The starting design was a 122-residue nanobody set against a dehydrogenase, or possibly one domain of it, from Clostridiales Family XVII, Incertae Sedis. All structures and outcomes here were computed, so every verdict on binding is a prediction rather than a measurement.

Target: MIAIARLADEARAEQMGQLFQTLLGLPPEQQREQMQALIGQMAEQATDAEYLALCRTNMTLAAQLPEPVLQGFLDLRRQAVAALPAAWQERDQRLLMEAFRTLPESVQAPIGRVMGL

Starting nanobody: QVQLQESGGGLVQAGGSLRLSCAASGTLLIIIRMGWYRQAPGKEREFVATITLSERTKYADSVKGRFTISRDNAKNTVYLQMNSLKPEDTAVYYCAVKAFEITGNNKLTEYWGQGTQVTVSS

Predicted complex (target, then binder):
Amino acid sequence: MIAIARLADEARAEQMGQLFQTLLGLPPEQQREQMQALIGQMAEQATDAEYLALCRTNMTLAAQLPEPVLQGFLDLRRQAVAALPAAWQERDQRLLMEAFRTLPESVQAPIGRVMGL
Amino acid sequence: QVQLQESGGGLVQAGGSLRLSCAASGTLLIIIRMGWYRQAPGKEREFVATITLSERTKYADSVKGRFTISRDNAKNTVYLQMNSLKPEDTAVYYCAVKAFEITGNNKLTEYWGQGTQVTVSS
């Protein structure tokens, strides 16, 4: 995950896109478990710049999902983060919002509708 | 099944403008990158422009300052605004999209349109 954060934007999107497709093909319980492992690795090992890069790319991909699928994805992500140490939850919340603010309206709008922002 | 439909080609006088469109259709499609390529008769296909999900753009040197690529993520559509057209811009213009379907077996794949003719008369 961390090495992917260091790639150029297009290469990062390509590799995260393939990971995203694999993740969405799993049963929900396994999706949550994989998200928990990946976000935990990010929270433990990534710099803020690396964390932000991954969040921006992930939101940009997720914003293309149909709204019911996006809702389910974000609900599972929330559950996965809730299982992490409190300090990592706080880091995720801060960096997720920072990344969100840097994204174009075409990404912000669908995510904001689902998250009530 | 992913399909690409180009439109907006045609005949225009030198110095004129055209706007190409390419709509990607498919069920549960996630698009990574969209772009335009062109092929003149007897020549190899050449890069024109690409745009990423985050709207970062790249252009061939021959079109910089004259062409503008943009996209509408909600419609899965990419556009190419072509200004100050020259006879050497005459070619078939192809849309290219790198994407995957959420529920498909197919990995991340590059899809190509059938092309739209652009002819610039002197």

Numbering runs sequentially along each chain, with no antibody scheme. The nanobody lay across a mostly helical surface. In CDR1, Leu28 rested on target Pro66, and Ile30 and Ile31 met target Gln64. In CDR2, Leu53 covered target Thr60 and Leu61. CDR3 placed Phe100 over target Gly17 and Gln21, and Ile102 against target Leu24 and Leu65. The binder's Arg56, Arg33 and Lys98 formed salt bridges with target Asp9, Glu10 and Glu14, respectively.

Each trial made paired swaps in the template, meaning the best design so far.

## Trial 1

With tyrosine in place of Leu28 and proline in place of Arg56, predicted affinity stayed level with that of the starting template. Tyrosine lay on target Pro66 as leucine had, while proline gave up the salt bridge to target Asp9. That bridge may have been worth little, as exposed ones often are. Neither swap was kept.

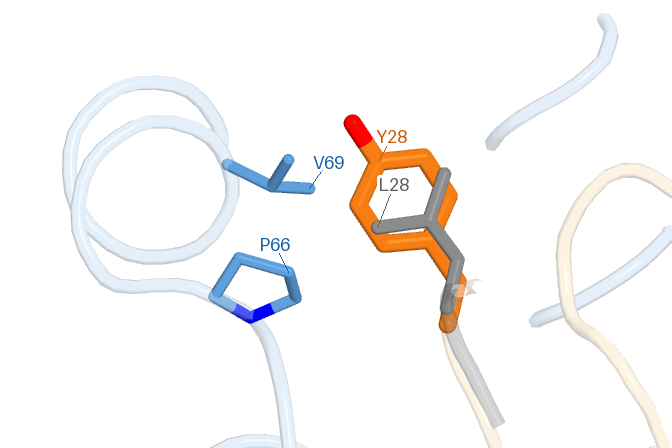
Tyrosine (orange) in place of Leu28 (gray), with target Pro66 and Val69 (blue). Here and below, any dashes link polar atoms that lie close in one sampled model; only those that persist from model to model count as bonds in the text.

## Trial 2

For the variant with leucine in place of Asn106 and glycine in place of Lys107, predicted affinity rose. Leucine packed against target Gln21, where asparagine had made a backbone hydrogen bond. Glycine supplied such a bond at position 107, where lysine had only grazed that glutamine. Its flexibility perhaps helped the loop settle. Both swaps entered the template.

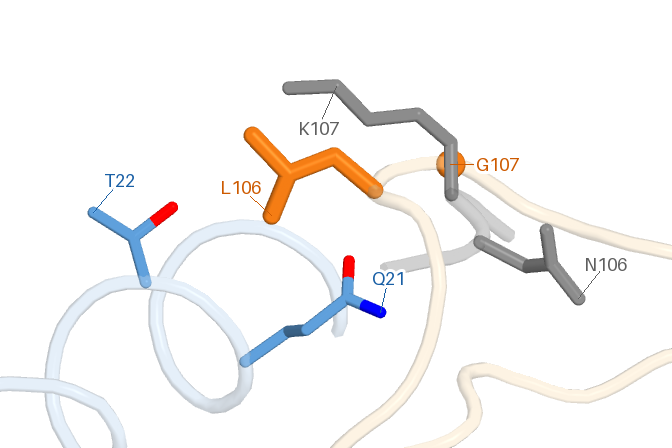
Leucine and glycine in place of Asn106 and Lys107, with target Gln21 and Thr22.

## Trial 3

Given isoleucine in place of Phe100 and alanine in place of Gly104, the binder was predicted to bind no differently. Isoleucine kept the ring's contacts with target Gly17, Gln18 and Gln21, losing Glu14. Alanine gained a backbone hydrogen bond to target Gln21 as the binder's Asn105 lost one, possibly an even trade. The template stood.

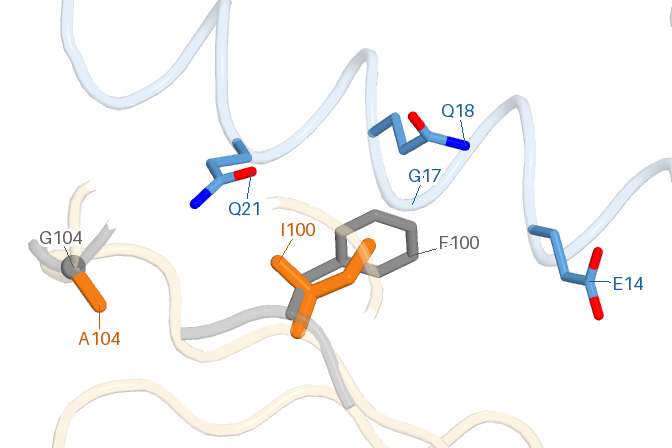
Isoleucine and alanine in place of Phe100 and Gly104, with target Glu14, Gly17, Gln18 and Gln21.

## Trial 4

With serine in place of Ile30 and asparagine in place of Thr52, predicted binding was far worse than the template's. No reliable pose emerged, and both were dropped. Ile30 had packed against target Leu61 and Leu65, and Thr52 had hydrogen-bonded to target Glu10. A small polar serine would cover those leucines poorly, though either swap could have been responsible.

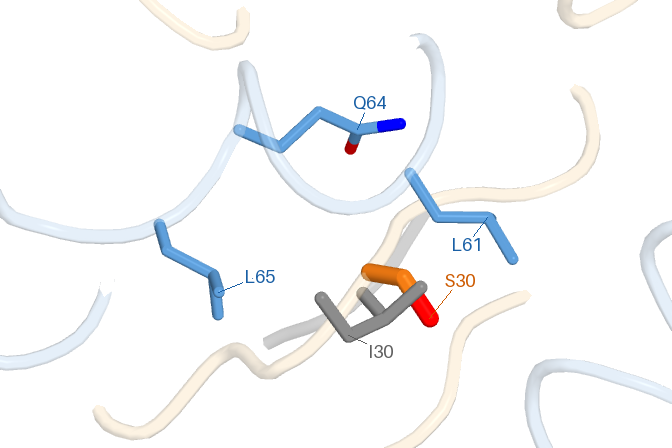
Serine in place of Ile30, with target Leu61, Gln64 and Leu65.

## Trial 5

Once leucine was put in place of Ile32 and serine in place of Glu55, binding was expected to decrease sharply. Leucine sat more closely on target Ala13 and Glu14, but serine lost glutamate's hydrogen bond to target Ser106. The binder's Phe100 also slipped off target Glu14 and Gln18, suggesting that the disturbance reached CDR3. Both were discarded.

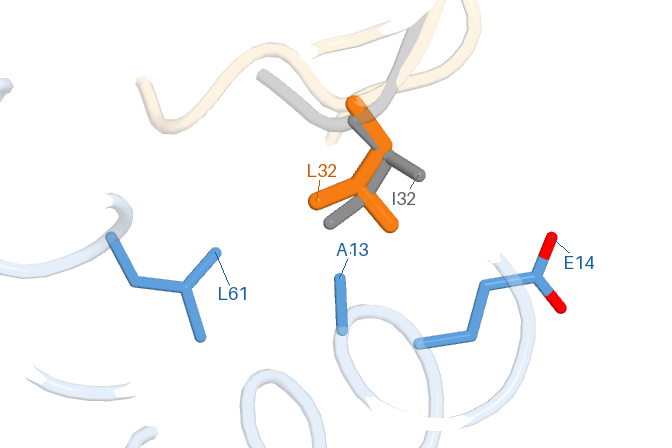
Leucine in place of Ile32, with target Ala13, Glu14 and Leu61.

## Trial 6

The predicted effect of tyrosine in place of Leu29 and glutamine in place of Leu106 was a reduction in binding. Leu29 had brushed target Gln64, whereas tyrosine found no lasting partner. Glutamine exchanged leucine's packing on target Gln21 for a backbone hydrogen bond, perhaps a poor substitute for nonpolar cover. The template was retained.

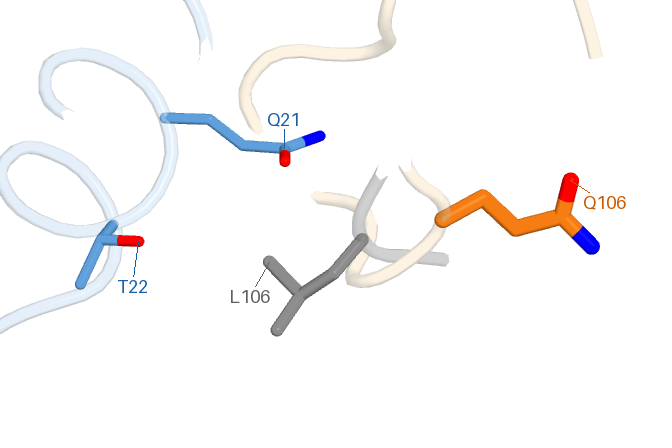
Glutamine in place of Leu106, with target Gln21 and Thr22.

## Trial 7

With valine in place of Ile31 and lysine in place of Leu53, modeled affinity sank far below the template's. The variant could not be placed with confidence and was dropped. Ile31's hydrogen bond to target Gln64 had involved backbone, which valine preserves. Lysine seemed the likelier cause, bringing a charge to where leucine had covered target Thr60 and Leu61.

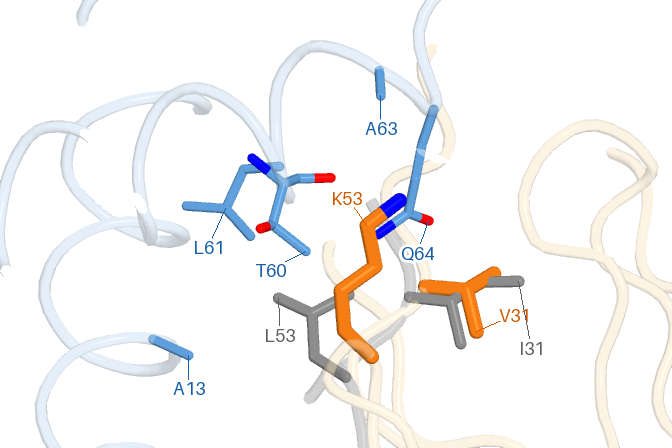
Lysine and valine in place of Leu53 and Ile31, laid onto the template's pose, with target Thr60, Leu61 and Gln64.

## Trial 8

For the variant with isoleucine in place of Leu28 and alanine in place of Gly107, predicted affinity fell. Isoleucine still rested on target Pro66, but alanine lacked glycine's backbone hydrogen bond to target Gln21. The binder's Thr52 also let go of target Glu10. Either loss may have contributed, and neither swap stayed.

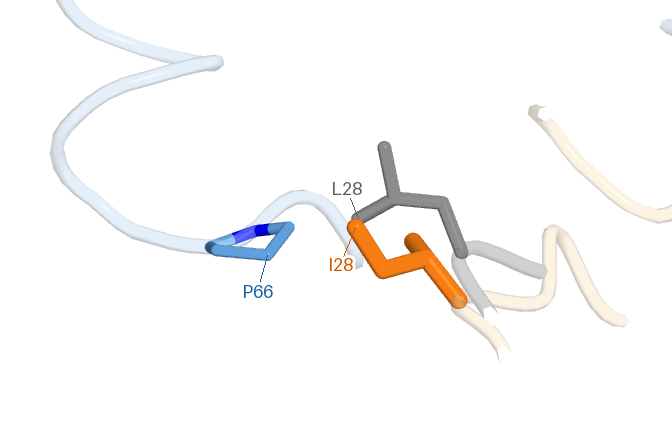
Isoleucine in place of Leu28, with target Pro66.

## Trial 9

Given alanine in place of Leu53 and valine in place of Phe100, the binder was predicted to bind better. Both residues touched less: alanine only skimmed target Thr60 and Gln64, and valine kept just target Gly17 and Gln21. However, the binder's Ile30, Ile32 and Arg33 gained packing on target Phe20, Glu14 and Glu10, respectively. Trimming bulk may have let CDR1 seat more closely. This became the template.

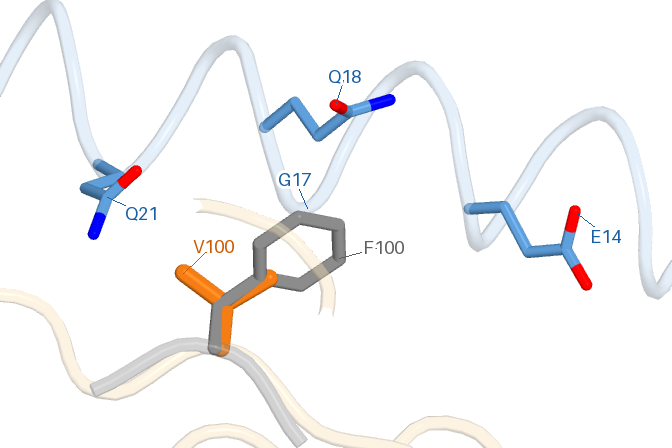
Valine in place of Phe100, with target Glu14, Gly17, Gln18 and Gln21.

## Trial 10

With valine in place of Ile102 and leucine in place of Gly107, predicted binding was much worse. Isoleucine had packed against target Phe20, Gln21 and Leu24, whereas the shorter valine barely reached that patch, plausibly leaving hydrophobic surface uncovered. Position 107 only grazed target Gln21 before and after. Both were rejected.

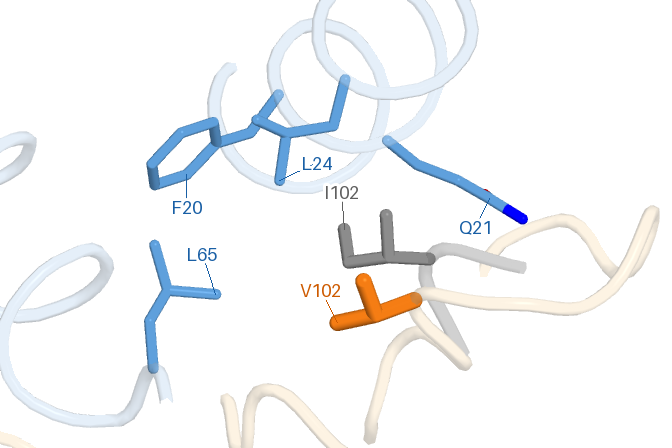
Valine in place of Ile102, with target Phe20, Gln21, Leu24 and Leu65.

## Trial 11

Once tyrosine was put in place of Ser54 and valine in place of Leu108, binding was expected to increase. Serine had scarcely met target Thr60. Tyrosine packed against target Asp9, Ala13 and Thr57, and hydrogen-bonded to that threonine and the aspartate's backbone. Valine kept leucine's contacts with target Glu14 and Gln18, making tyrosine the likelier contributor. Both joined the template.

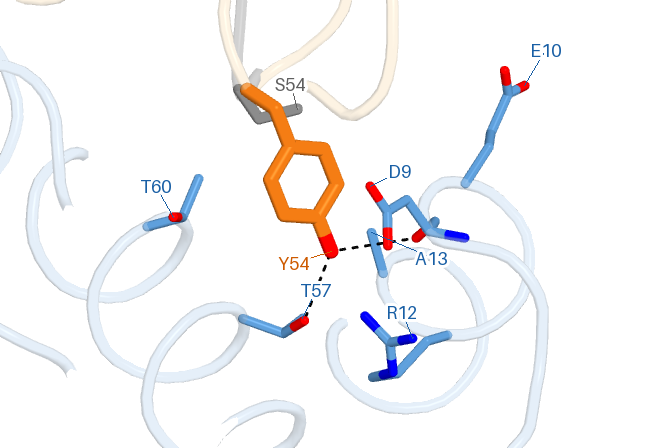
Tyrosine in place of Ser54, with target Asp9, Ala13, Thr57 and Thr60.

## Trial 12

The predicted effect of leucine in place of Ile102 and arginine in place of Gly107 was neutral. Leucine touched target Phe20 and Gln21 as well as Leu24, while arginine lost glycine's backbone hydrogen bond to target Gln21. Better packing may have offset that loss, or flexible arginine may simply have been tolerated. The template was unchanged.

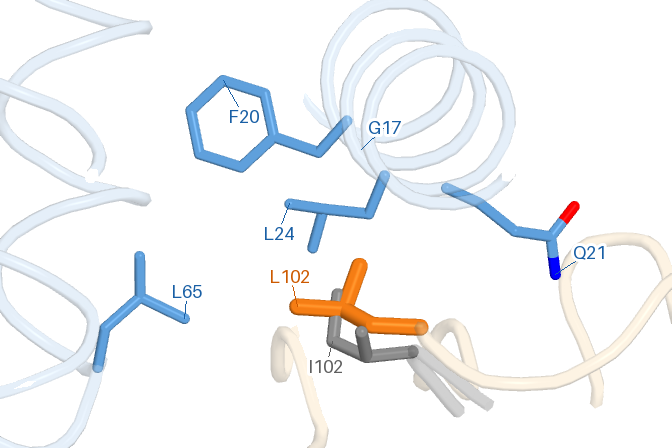
Leucine in place of Ile102, with target Phe20, Gln21 and Leu24.

## Trial 13

With phenylalanine in place of Tyr54 and alanine in place of Arg56, computed affinity stayed level. Phenylalanine preserved the packing on target Asp9, Ala13 and Thr57 without tyrosine's hydrogen bonds, and alanine abandoned the salt bridge to target Asp9. Neither the hydroxyl nor the bridge therefore seemed essential. The swaps were not adopted.

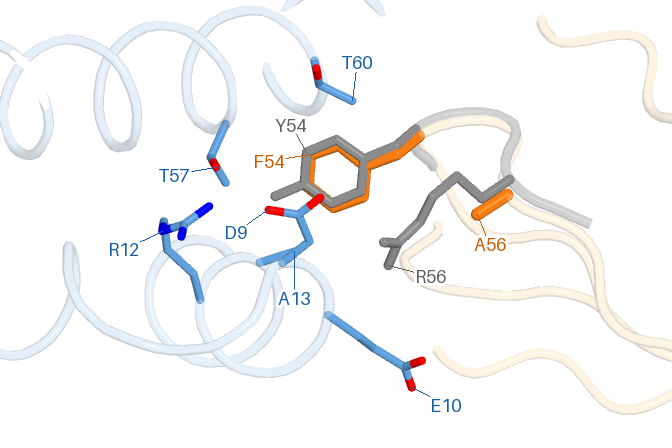
Phenylalanine and alanine in place of Tyr54 and Arg56, with target Asp9, Ala13, Thr57 and Thr60.

## Trial 14

For the variant with phenylalanine in place of Ala53 and valine in place of Tyr54, predicted affinity fell steeply. The new ring took over tyrosine's packing partners, target Asp9, Ala13 and Thr57, while valine made only glancing contact. The binder's Glu55 stopped packing on target Pro104. Filling the site from the neighboring position may have displaced CDR2. Neither swap was kept.

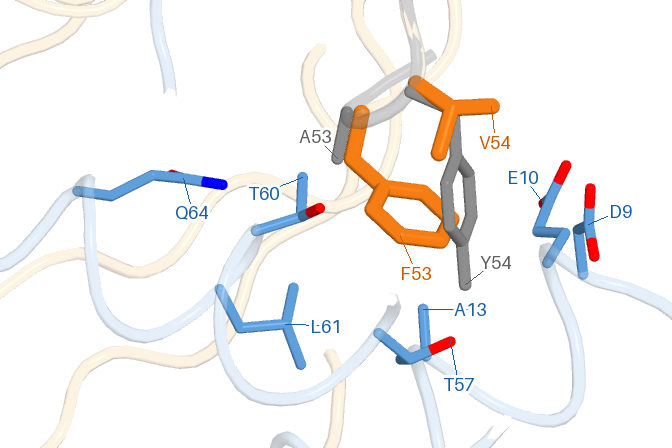
Phenylalanine and valine in place of Ala53 and Tyr54, with target Asp9, Ala13, Thr57 and Leu61.

## Trial 15

Given asparagine in place of Leu28 and serine in place of Tyr54, the binder was predicted to bind far worse. No dependable pose was found, and the template stood. The swaps removed nonpolar cover from target Pro66 and the ring beside target Thr57. Earlier templates had managed with Ser54, so suspicion fell on asparagine or the combination.

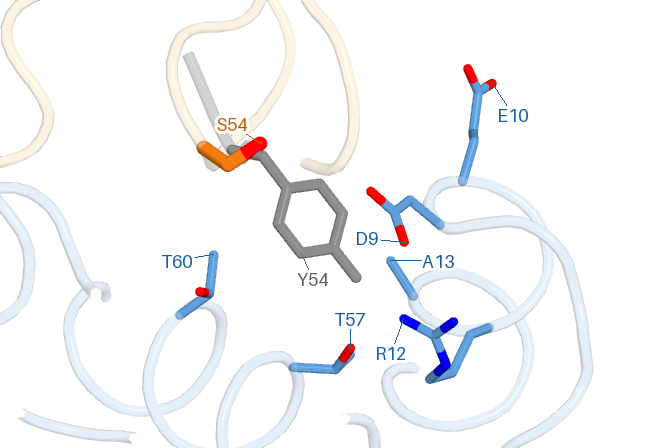
Serine in place of Tyr54, laid onto the template's pose, with target Asp9, Ala13 and Thr57.

## Trial 16

With aspartate in place of Tyr54 and arginine in place of Glu55, predicted binding was far worse. The pose became uncertain, and both were discarded. Aspartate would have brought negative charge near target Asp9 and Glu10, inviting repulsion. Arginine replaced a glutamate that had packed on target Pro104 and hydrogen-bonded to target Ser106.

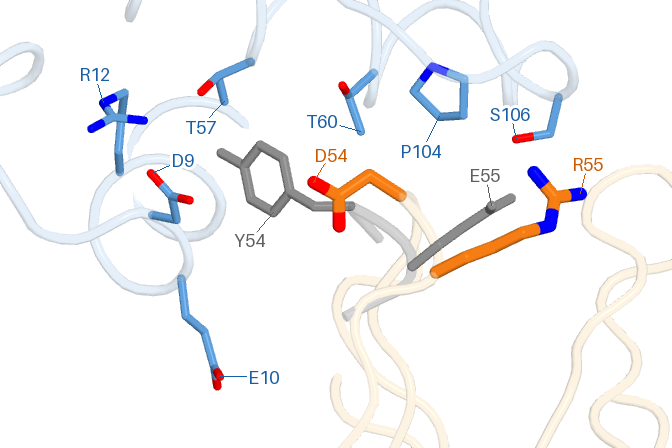
Aspartate and arginine in place of Tyr54 and Glu55, laid onto the template's pose, with target Asp9, Glu10, Pro104 and Ser106.

## Trial 17

Once serine was put in place of Tyr54 and leucine in place of Ile102, binding was expected to stay level. Serine surrendered tyrosine's packing and hydrogen bonds. Leucine shifted from target Leu24 to Phe20 and Gln21, and the binder's Leu28 reached target Val69. These gains may have compensated, but the ring was evidently not indispensable. The template remained.

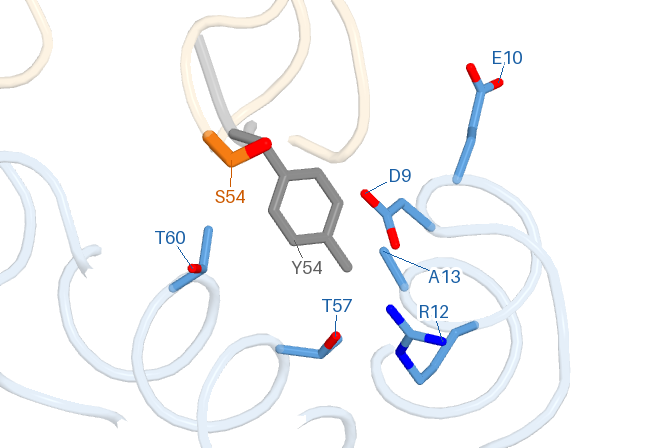
Serine in place of Tyr54, with target Asp9, Ala13, Thr57 and Thr60.

## Trial 18

The predicted effect of leucine in place of Tyr54 and isoleucine in place of Gly107 was a large reduction in binding. Leucine packed only on target Thr60, and isoleucine lost glycine's backbone hydrogen bond to target Gln21. Each kind of loss had been tolerated separately, so their combination, or a branched side chain straining CDR3, may have been responsible. Both were dropped.

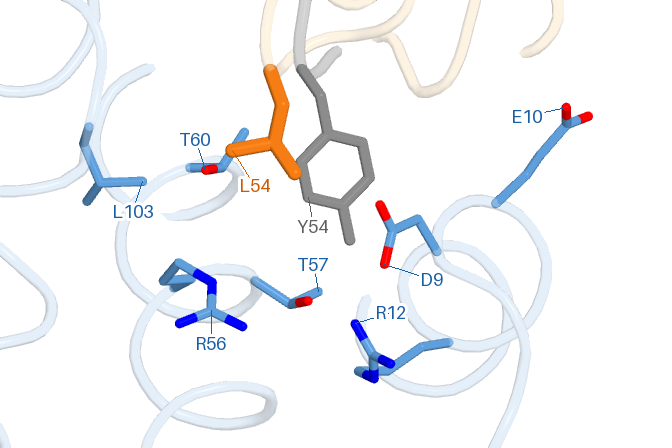
Leucine in place of Tyr54, with target Asp9, Thr57 and Thr60.

## Trial 19

With leucine in place of Ile30 and arginine in place of Tyr54, modeled affinity sank below the template's. Leucine kept isoleucine's contacts with target Phe20, Leu61 and Leu65. Arginine traded tyrosine's contacts for a salt bridge to target Asp9 but approached the target's own Arg12 and Arg56, whose repulsion may have outweighed it. Neither swap was kept.

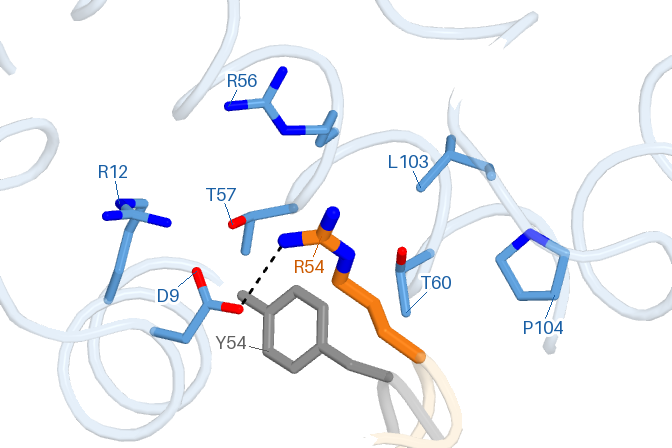
Arginine in place of Tyr54, with target Asp9, Arg12 and Arg56.

## The resulting design

The best design was the template from trial 11, carrying Ala53, Tyr54, Val100, Leu106, Gly107 and Val108. It was predicted to bind far better than the start, with a confidently modeled interface.

Final nanobody: QVQLQESGGGLVQAGGSLRLSCAASGTLLIIIRMGWYRQAPGKEREFVATITAYERTKYADSVKGRFTISRDNAKNTVYLQMNSLKPEDTAVYYCAVKAVEITGNLGVTEYWGQGTQVTVSS

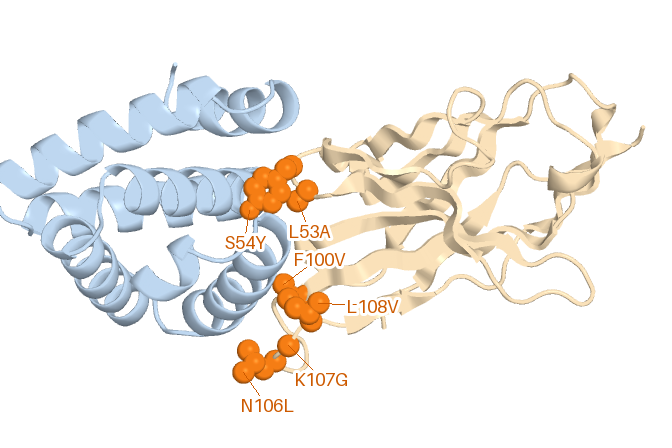
The whole final complex, with the target pale blue, the binder pale orange and side chains differing from the start as orange spheres.

## What the target wants

Because swaps came in pairs, single-position preferences remained inferences. The predictions favored nonpolar cover for the target's hydrophobic residues: leucine or tyrosine at binder position 28 over target Pro66, isoleucine at 30 against target Phe20, Leu61 and Leu65, and isoleucine or leucine at 102 near target Leu24. Around target Gln21, they favored backbone hydrogen bonds from CDR3, with compact Val100, nonpolar Leu106 and flexible Gly107.

In CDR2, they favored small Ala53 beside an aromatic residue at 54, although serine there was tolerated alongside Leu102. Glu55 was best left facing target Pro104 and Ser106. The binder's Arg33 and Lys98, never varied, paired with the acidic patch at target Glu10 and Glu14, whereas its Arg56 appeared dispensable.

The predictions argued against small polar residues at binder positions 28 and 30, lysine or phenylalanine at 53, charged or branched aliphatic residues at 54, valine at 102, and alanine, leucine or isoleucine at 107.